Scientist: The target is the REDY-like protein HapK from an Actinomycetes bacterium: MKIFVLYRLKDGVSFDTYKRWSLGEDQPTLRVHTDVARFSVYATTAADASTAPYDVVEEIEVADLEAWTRVTESSDVKALGPAFEGFVDPDSVCILLGEEIAE

The starting minibinder is: GDREVERLLEVLRRRLPPEQFAEFEAKVRRQRRVVAERGSENTERQFDRIQIALLRKAAAARDEEQFRKADREIDGLPLLYDRYVGSFADALAQ

Predicted complex (target, then binder):
């Protein structure tokens, strides 16, 4: 199953600072978890970043929601919480469950 | 939306033992109240879609094992938000 998480960074947060943390700490932590088949992070594109509804899209692939629950309950993922809270506008967070449109 | 939730709850009311249904219904409605009180408008809409998808899974369950899986996934909804919106997730878990 796919989970998509979209959010904006807080005003005053440098995207380059977020990117360094994402590449250096967040993504390595999530990707080593055996329940995570995919964890990919995308910067969105917009003509004007101030008008973009989201700055970041996370693409997550897990077997089911119970698998994702095991990931988010793990101590190493929980330890990312304070840093994540510093980067992300909590009012912007959008979580979508995805089913592939396929024949 | 609220109409689809009521429809799905009515399907489950007819299929589940009364005590089991009462506990399930109370959980579903409590989660919706917390979302309405604490969530942003955007979060409320997204949560509605996710909860309805899980309710449809529960209503489509062919046996007790499939129902219990959907029920556990509904119980786990606070943890879906924990990494991203911890204070909201905490409220939703109570």
């Amino acid at each position: 199953m796919k989970i998509f998480v979209l959010y904006r960074l807080k005003d005053g947060v440098s995207f380059d600072t977020y990117k360094r943390w994402s590449l250096g700490e967040d993504q390595p932590t999530l990707r080593v978890h055996t329940d995570v088949a995919r964890f990919s992070v995308y910067a969105t594109t917009a003509a004007d970043a101030s008008t973009a509804p989201y700055d970041v899209v996370e693409e997550i692939e897990v077997a089911d929601l119970e698998a994702w629950t095991r990931v988010t309950e793990s101590s190493d993922v929980k330890a990312l919480g304070p840093a994540f809270e510093g980067f992300v506008d909590p009012d912007s967070v959008c979580i979508l469950l995805g089913e592939e449109i396929a024949e | 939306g609220d109409r689809e939730v009521e429809r799905l709850l009515e399907v489950l009311r007819r299929r589940l033992p009364p005590e089991q249904f009462a506990e399930f219904e109370a959980k579903v409605r409590r989660q919706r109240r917390v979302v309405a009180e604490r969530g942003s408008e955007n979060t409320e809409r997204q949560f509605d879609r996710i909860q309805i998808a899980l309710l449809r899974k529960a209503a489509a369950a062919r046996d007790e094992e499939q129902f219990r899986k959907a029920d556990r996934e509904i119980d786990g909804l606070p943890l879906l938000y924990d990494r991203y919106v911890g204070s909201f997730a905490d409220a939703l878990a109570q």

All structures and changes in binding here are predicted, not measured.

The first design is Gln20Glu/Gln31Arg, in binder helix 2, where neither glutamine steadily touches the target. Is it predicted to outperform the start?

Colleague: No, they perform alike. Neither new side chain makes steady contact, which probably explains the tie. The start remains our working design until something beats it.

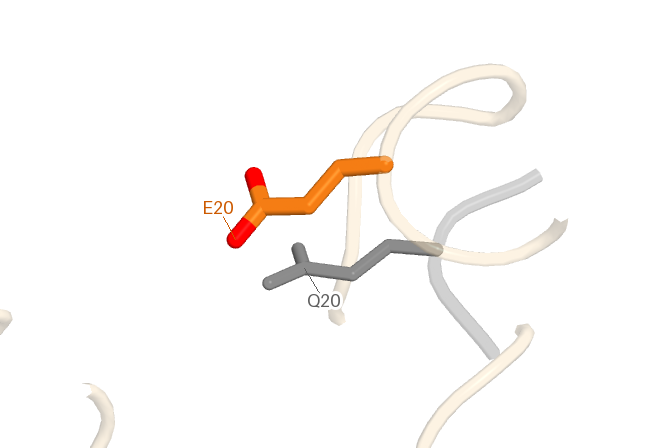
Gln20Glu, with no target residue nearby; close-ups show old side chains in gray, new ones in orange and target residues in blue. Each close-up shows one of several predicted models, with close polar atoms joined by dashes; the discussion ignores those that don't recur across predictions.

Scientist: In binder helix 3, Gln46 rests on target Cys94 and hydrogen-bonds to Ile95's backbone. In helix 4, Lys69 forms salt bridges with target Asp64 and Glu66. Does Gln46Leu/Lys69Tyr improve or spoil predicted binding?

Colleague: It spoils it badly. Leu46 meets target Cys94 and Leu96 but cannot hydrogen-bond through its side chain. Tyr69 hydrogen-bonds to Asp64 but has no positive charge. Either loss could matter.

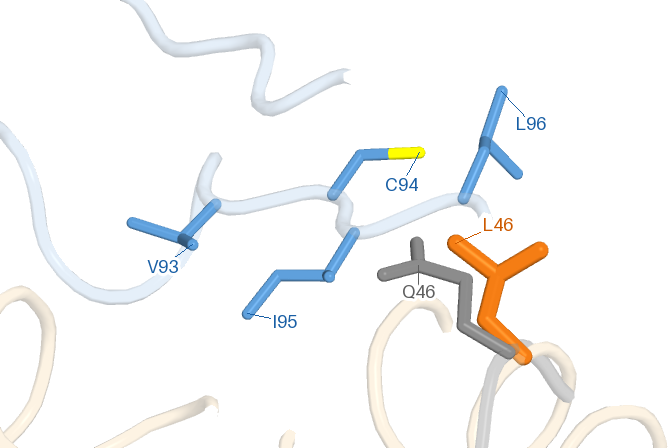
Gln46Leu beside target Val93, Cys94, Ile95 and Leu96.

Scientist: Binder Glu73 lies against target Leu65, near the like-charged Asp64, while binder Asp82 grazes target Thr72. Following Glu73Arg/Asp82Phe, how does modelled binding compare?

Colleague: It is far worse, with no reliable binding pose. Reversing the charge near Asp64 sounds attractive, but there are no trustworthy contacts to explain the result.

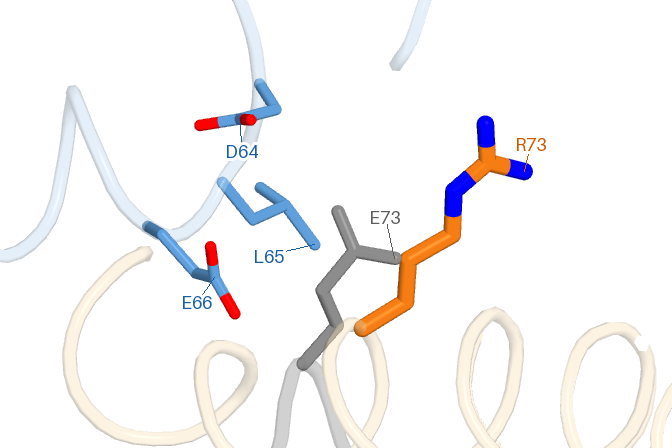
Glu73Arg beside target Asp64, Leu65 and Glu66.

Scientist: Glu73Lys/Tyr81Lys changes that glutamate and the binder tyrosine lying on target Ile95. Can it out-bind the working design in the predictions?

Colleague: No, it falls far short, again without a dependable pose. Lysine may suit hydrophobic Ile95 poorly, or position 73 may not tolerate a positive charge.

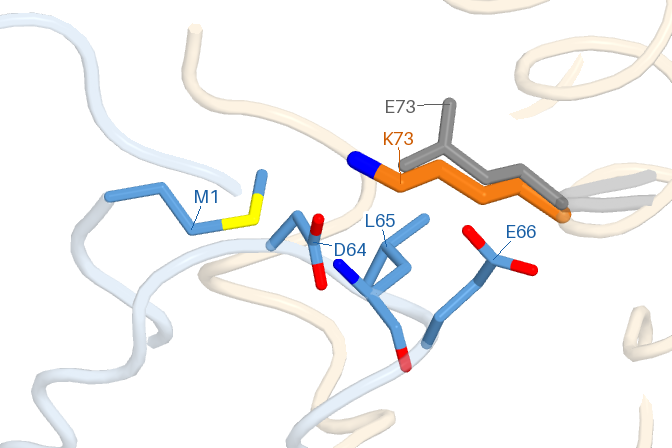
Glu73Lys, overlaid on the earlier pose, near target Met1, Asp64, Leu65 and Glu66.

Scientist: Binder Asn42 brushes the target around Val93. Binder Tyr84 nestles among target Val5, Tyr7, Glu58, Trp68, Phe84 and Val93, hydrogen-bonding to Glu58. Is Asn42Glu/Tyr84Leu expected to outperform the working design?

Colleague: No, it underperforms severely, and its placement is uncertain. Leucine probably cannot fill that largely hydrophobic pocket as a ring does, though Glu42 may contribute.

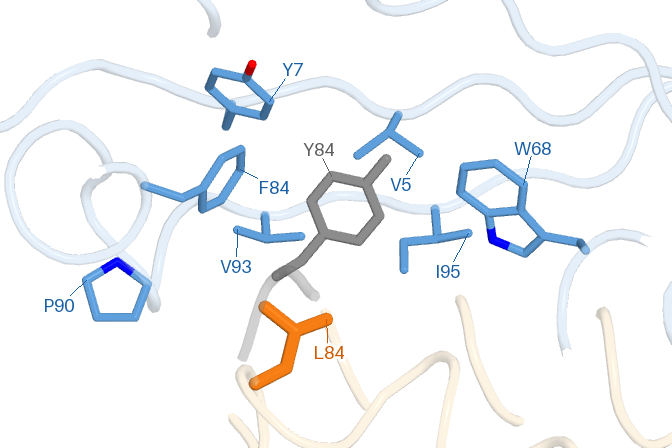
Tyr84Leu, overlaid on the earlier pose, among target residues including Val5, Tyr7, Trp68 and Phe84.

Scientist: Binder Arg83 forms salt bridges with target Asp26 and Glu58 and leans on target Phe84. Does Glu73Asp/Arg83Tyr, which also shortens the glutamate by Leu65, help or harm predicted binding?

Colleague: It seems to do neither. Tyr83 settles against target Trp68, Thr72 and Val77, and Asp73 hydrogen-bonds to the target's Leu65 backbone. These gains may offset the lost salt bridges.

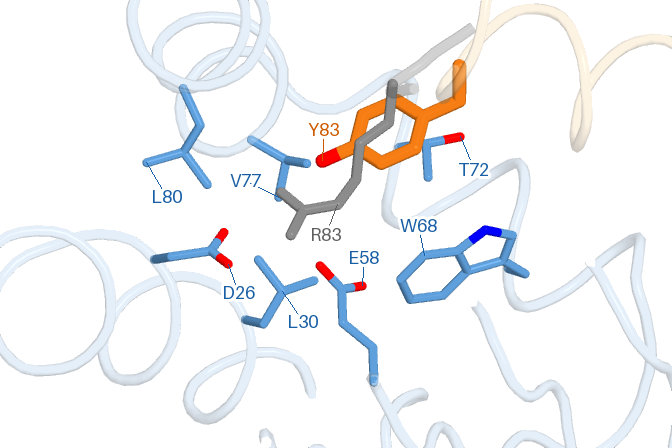
Arg83Tyr amid target residues including Asp26, Glu58, Trp68, Thr72 and Val77.

Scientist: Binder Arg72 pairs with target Glu66, and Asp82 only skims the surface. After Arg72Met/Asp82Glu, how does computed binding compare?

Colleague: It is worse. Met72 hardly reaches Glu66, binder Lys69 loses its bridge to that residue too, and Glu82 remains peripheral. Leaving the acid unpaired is the likely cost.

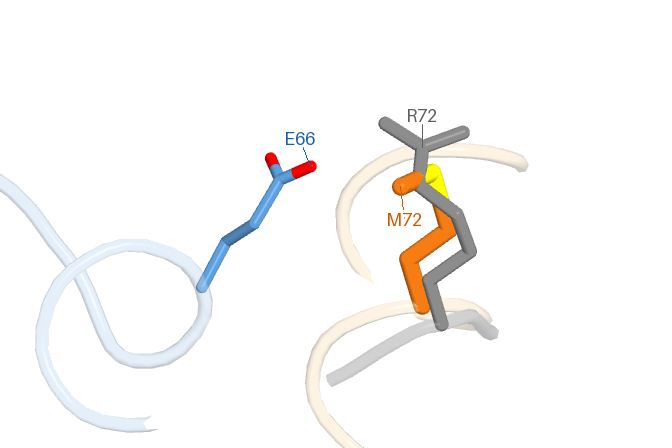
Arg72Met beside target Glu66.

Scientist: Binder Leu79 sits on target Thr69 and Glu73, and the binder's own Glu73 on target Leu65. Is Glu73Gln/Leu79Phe predicted to out-bind the working design?

Colleague: No, it ties. Phe79 covers the same residues, while Gln73 makes only glancing contact. Neither a larger side chain nor removing the charge near Asp64 brings an evident gain.

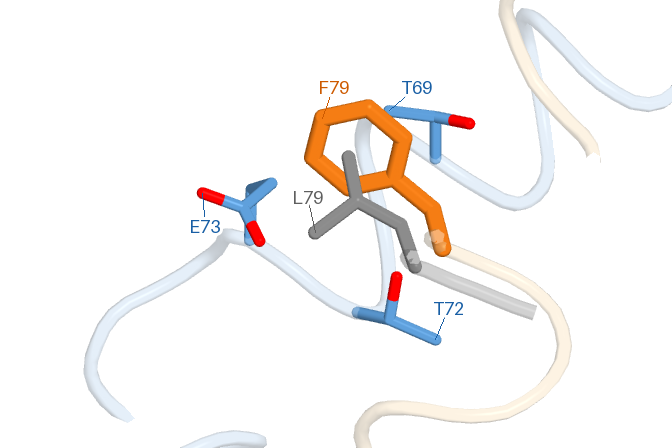
Leu79Phe beside target Thr69, Thr72 and Glu73.

Scientist: Lys69Ser/Val85Ile changes the binder lysine bridging Asp64 and Glu66, and the valine touching target Val93. Does it outperform the working design in the models?

Colleague: No, it underperforms. Ile85 still touches Val93, but Ser69 has no lasting contact, so the missing salt bridges are the likelier cause.

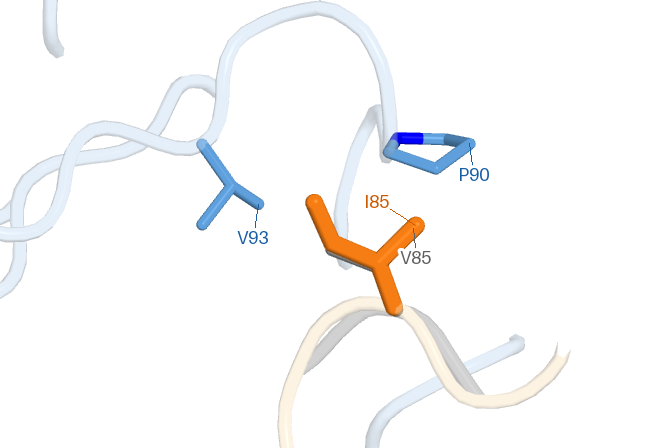
Val85Ile beside target Pro90 and Val93.

Scientist: Ser40Handling that same lysine differently, Ser40His/Lys69Asn also changes a binder loop serine that grazes target Asp91. Does predicted binding improve or suffer?

Colleague: It suffers. His40 lies against target Pro90 and hydrogen-bonds to Asp91, but Asn69 loses hold of the acidic patch. Every uncharged replacement for Lys69 has accompanied a decline, suggesting its charge matters.

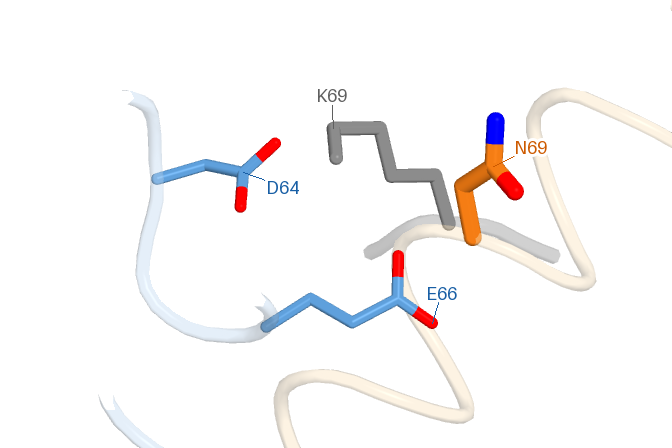
Lys69Asn near target Asp64 and Glu66.

Scientist: Binder Leu80 contacts target Ile3 and Ile95, whose backbone Gln46 binds. Following Gln46Asp/Leu80Gly, how does the prediction compare?

Colleague: It is far worse, with no convincing pose. Glycine removes hydrophobic bulk and can loosen a helix, while aspartate is shorter than glutamine and cannot normally donate a hydrogen bond. Both could hurt.

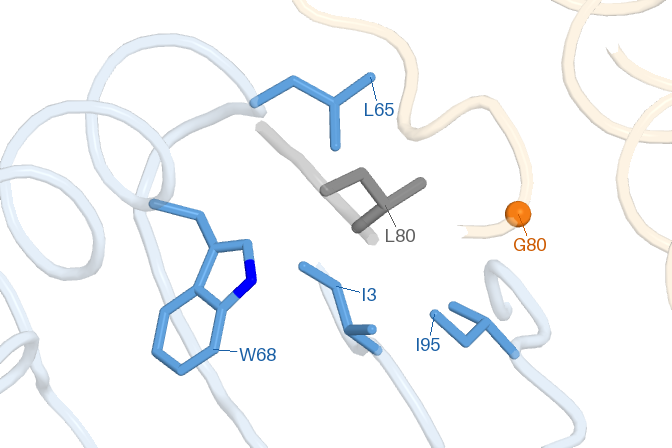
Leu80Gly, overlaid on the earlier pose, near target Ile3, Leu65, Trp68 and Ile95.

Scientist: Binder Asp2, in helix 1, has no steady contact, and Tyr81 rests on target Ile95. Can Asp2Ser/Tyr81Phe out-bind the working design in the predictions?

Colleague: Yes, it can, and it becomes the working design. Phe81 stays on Ile95 and Ser2 stays clear. Binder Arg49 gains a hydrogen bond to Ile95's backbone, Leu80 reaches target Trp68, and Val85 reaches target Pro90. Shedding the hydroxyl may suit this hydrophobic spot, though neither mutation is tested alone.

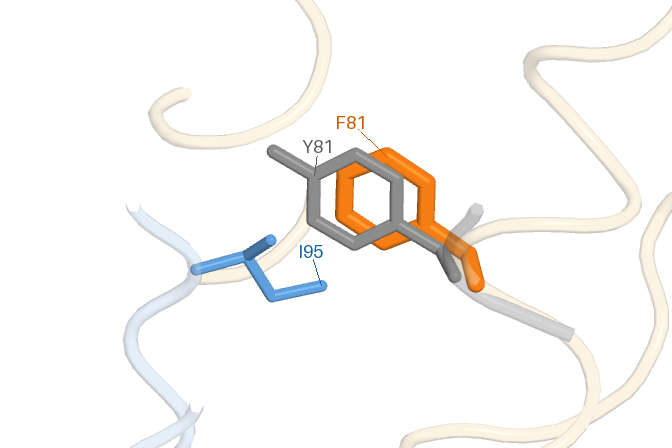
Tyr81Phe beside target Ile95.

Scientist: Arg15Lys/Ala91Lys changes residues in binder helices 1 and 5 without steady target contacts. Is it expected to outperform the new working design?

Colleague: No, they perform alike. Neither lysine engages the target, presumably why little changes.

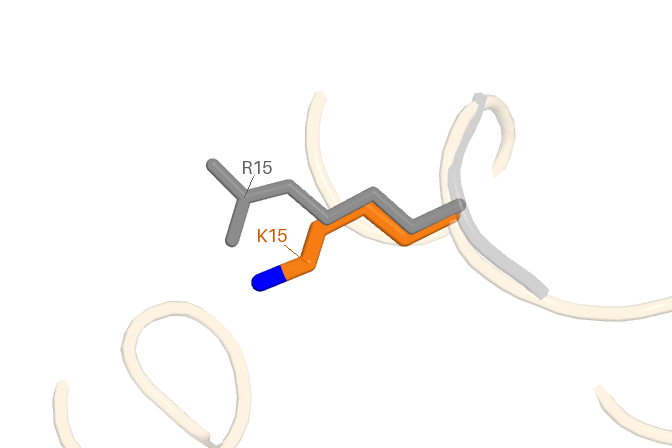
Arg15Lys, with no target residue nearby.

Scientist: Gln46Leu/Arg83Ile replaces the binder's backbone-binding glutamine and its arginine bridging Asp26 and Glu58. Does that improve or spoil modelled binding?

Colleague: It spoils it greatly. Leu46 touches only target Cys94, and Ile83 only target Thr72. The salt bridges vanish, as do the hydrogen bonds from positions 46 and 49 to Ile95. Hydrophobic contact apparently cannot make up for them here.

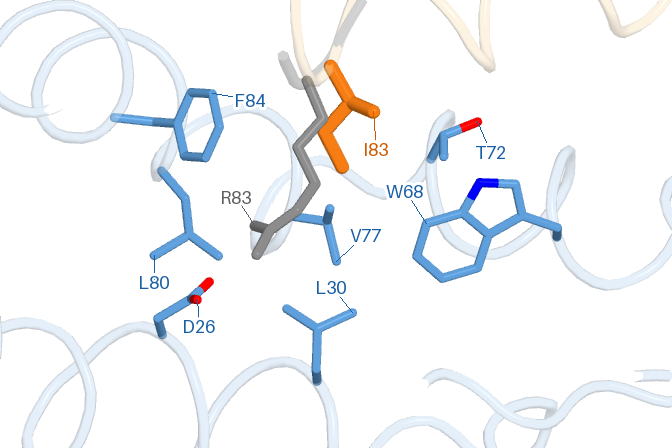
Arg83Ile amid target residues including Asp26, Trp68, Thr72 and Phe84.

Scientist: Neither binder Gln31 nor Asp63, in a loop, steadily meets the target. Following Gln31Arg/Asp63Thr, how does predicted binding compare?

Colleague: It is better, so both mutations join the working design. Neither new residue makes steady contact, though binder Arg83 now touches target Thr72. The contacts don't really explain the gain. Gln31Arg appeared in an earlier tie, which hints at Thr63, but the backgrounds differ.

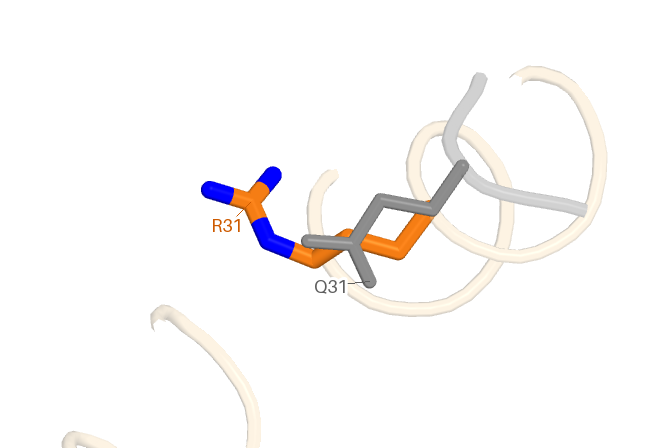
Gln31Arg, with no target residue nearby.

Scientist: Binder Pro78, in helix 4, and Ser87, in the following loop, also lack steady contacts. Is Pro78Ile/Ser87Asn predicted to out-bind the working design?

Colleague: No, it falls short. Neither replacement engages the target, yet binder Arg49 and Ile50 lose contact with target Ile95. Altered local shape may shift how the helices sit.

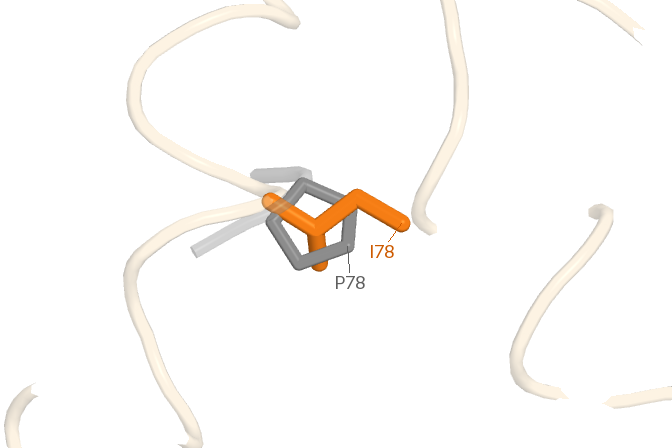
Pro78Ile, with no target residue nearby.

Scientist: Binder Asp82 now sits near the like-charged target Glu73, which binder Ala89 brushes. Does Asp82Gly/Ala89Arg outperform the working design in the models?

Colleague: No, it underperforms by a wide margin, although Arg89 forms a salt bridge with that glutamate. Gly82 has no steady contact, binder Arg83 leaves target Phe84, and Val85 leaves target Val93. Glycine may destabilize this stretch of helix.

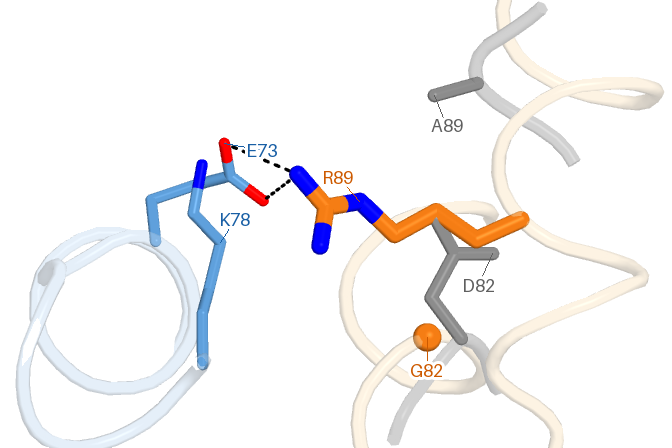
Ala89Arg and Asp82Gly near target Glu73 and Lys78, with the old binder overlaid on the new pose.

Scientist: Arg72Lys/Arg83Tyr replaces the binder arginines paired with Glu66 and with Asp26 and Glu58. Does computed binding gain or lose?

Colleague: It loses heavily. Lys72 switches to target Asp64, Tyr83 lies on target Thr72 and Val77, and several helix 3 contacts disappear. Tyr83 was tolerated alongside Asp73, so the cost may come from Lys72 or the combination.

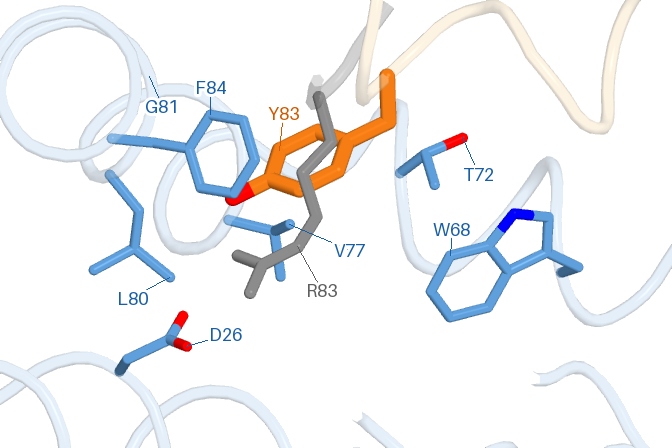
Arg83Tyr amid target residues including Asp26, Trp68, Thr72 and Val77.

Scientist: Binder Asp71 has no steady contact, while Tyr84 fills its pocket and hydrogen-bonds to target Glu58. After Asp71Glu/Tyr84Phe, how does predicted binding compare?

Colleague: It is worse. Glu71 stays clear. The new ring remains in the pocket but loses target Tyr7 and the bond to Glu58, suggesting that this hydroxyl is useful.

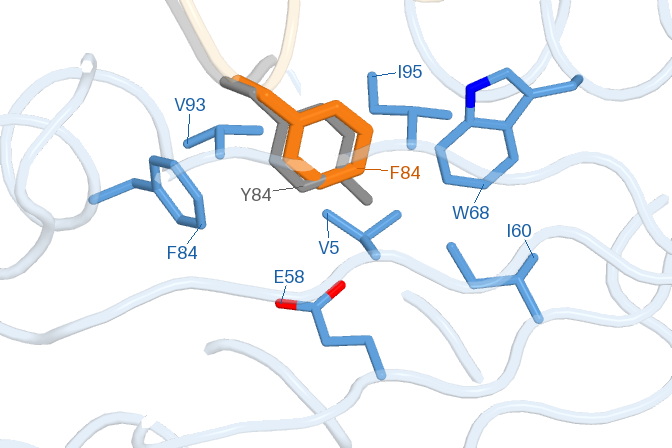
Tyr84Phe among target residues including Val5, Glu58, Trp68 and Phe84.

Scientist: Which design comes out best?

Colleague: The best predicted binder carries Asp2Ser/Gln31Arg/Asp63Thr/Tyr81Phe: GSREVERLLEVLRRRLPPEQFAEFEAKVRRRRRVVAERGSENTERQFDRIQIALLRKAAAARTEEQFRKADREIDGLPLLFDRYVGSFADALAQ

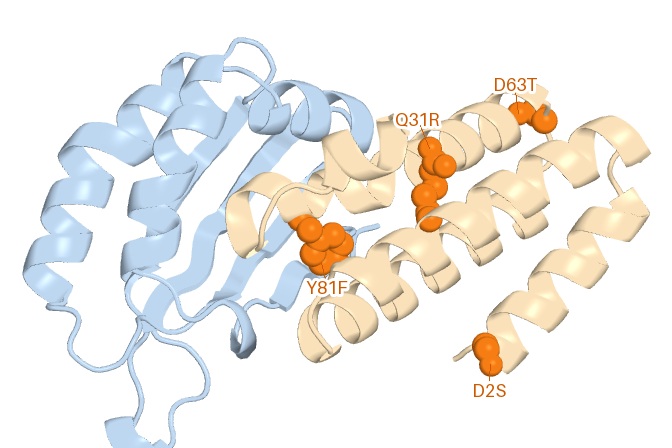
The final complex, with the target pale blue, the binder pale orange and side chains that differ from the start as orange spheres.

Scientist: What does this target want from a binder?

Colleague: Mutations came in pairs, so individual roles are inferred. The predictions favor tyrosine at binder position 84, filling the pocket by target Trp68 and Phe84 and bonding to Glu58. Around it they favor hydrophobic residues at 79, 80, 81 and 85, with Phe81 against target Ile95.

Positive side chains suit the target's acids: binder Lys69 and Arg72 near Asp64 and Glu66, and Arg83 at Asp26 and Glu58, although tyrosine can serve there in one setting. In helix 3, Asn42, Gln46 and Arg49 supply hydrogen bonds to the target's backbone from Asp91 to Ile95.

The predictions discourage glycine in helix 4, replacing Gln46 with leucine or aspartate, removing the positive charge at 69 or 72, and adding one at 73.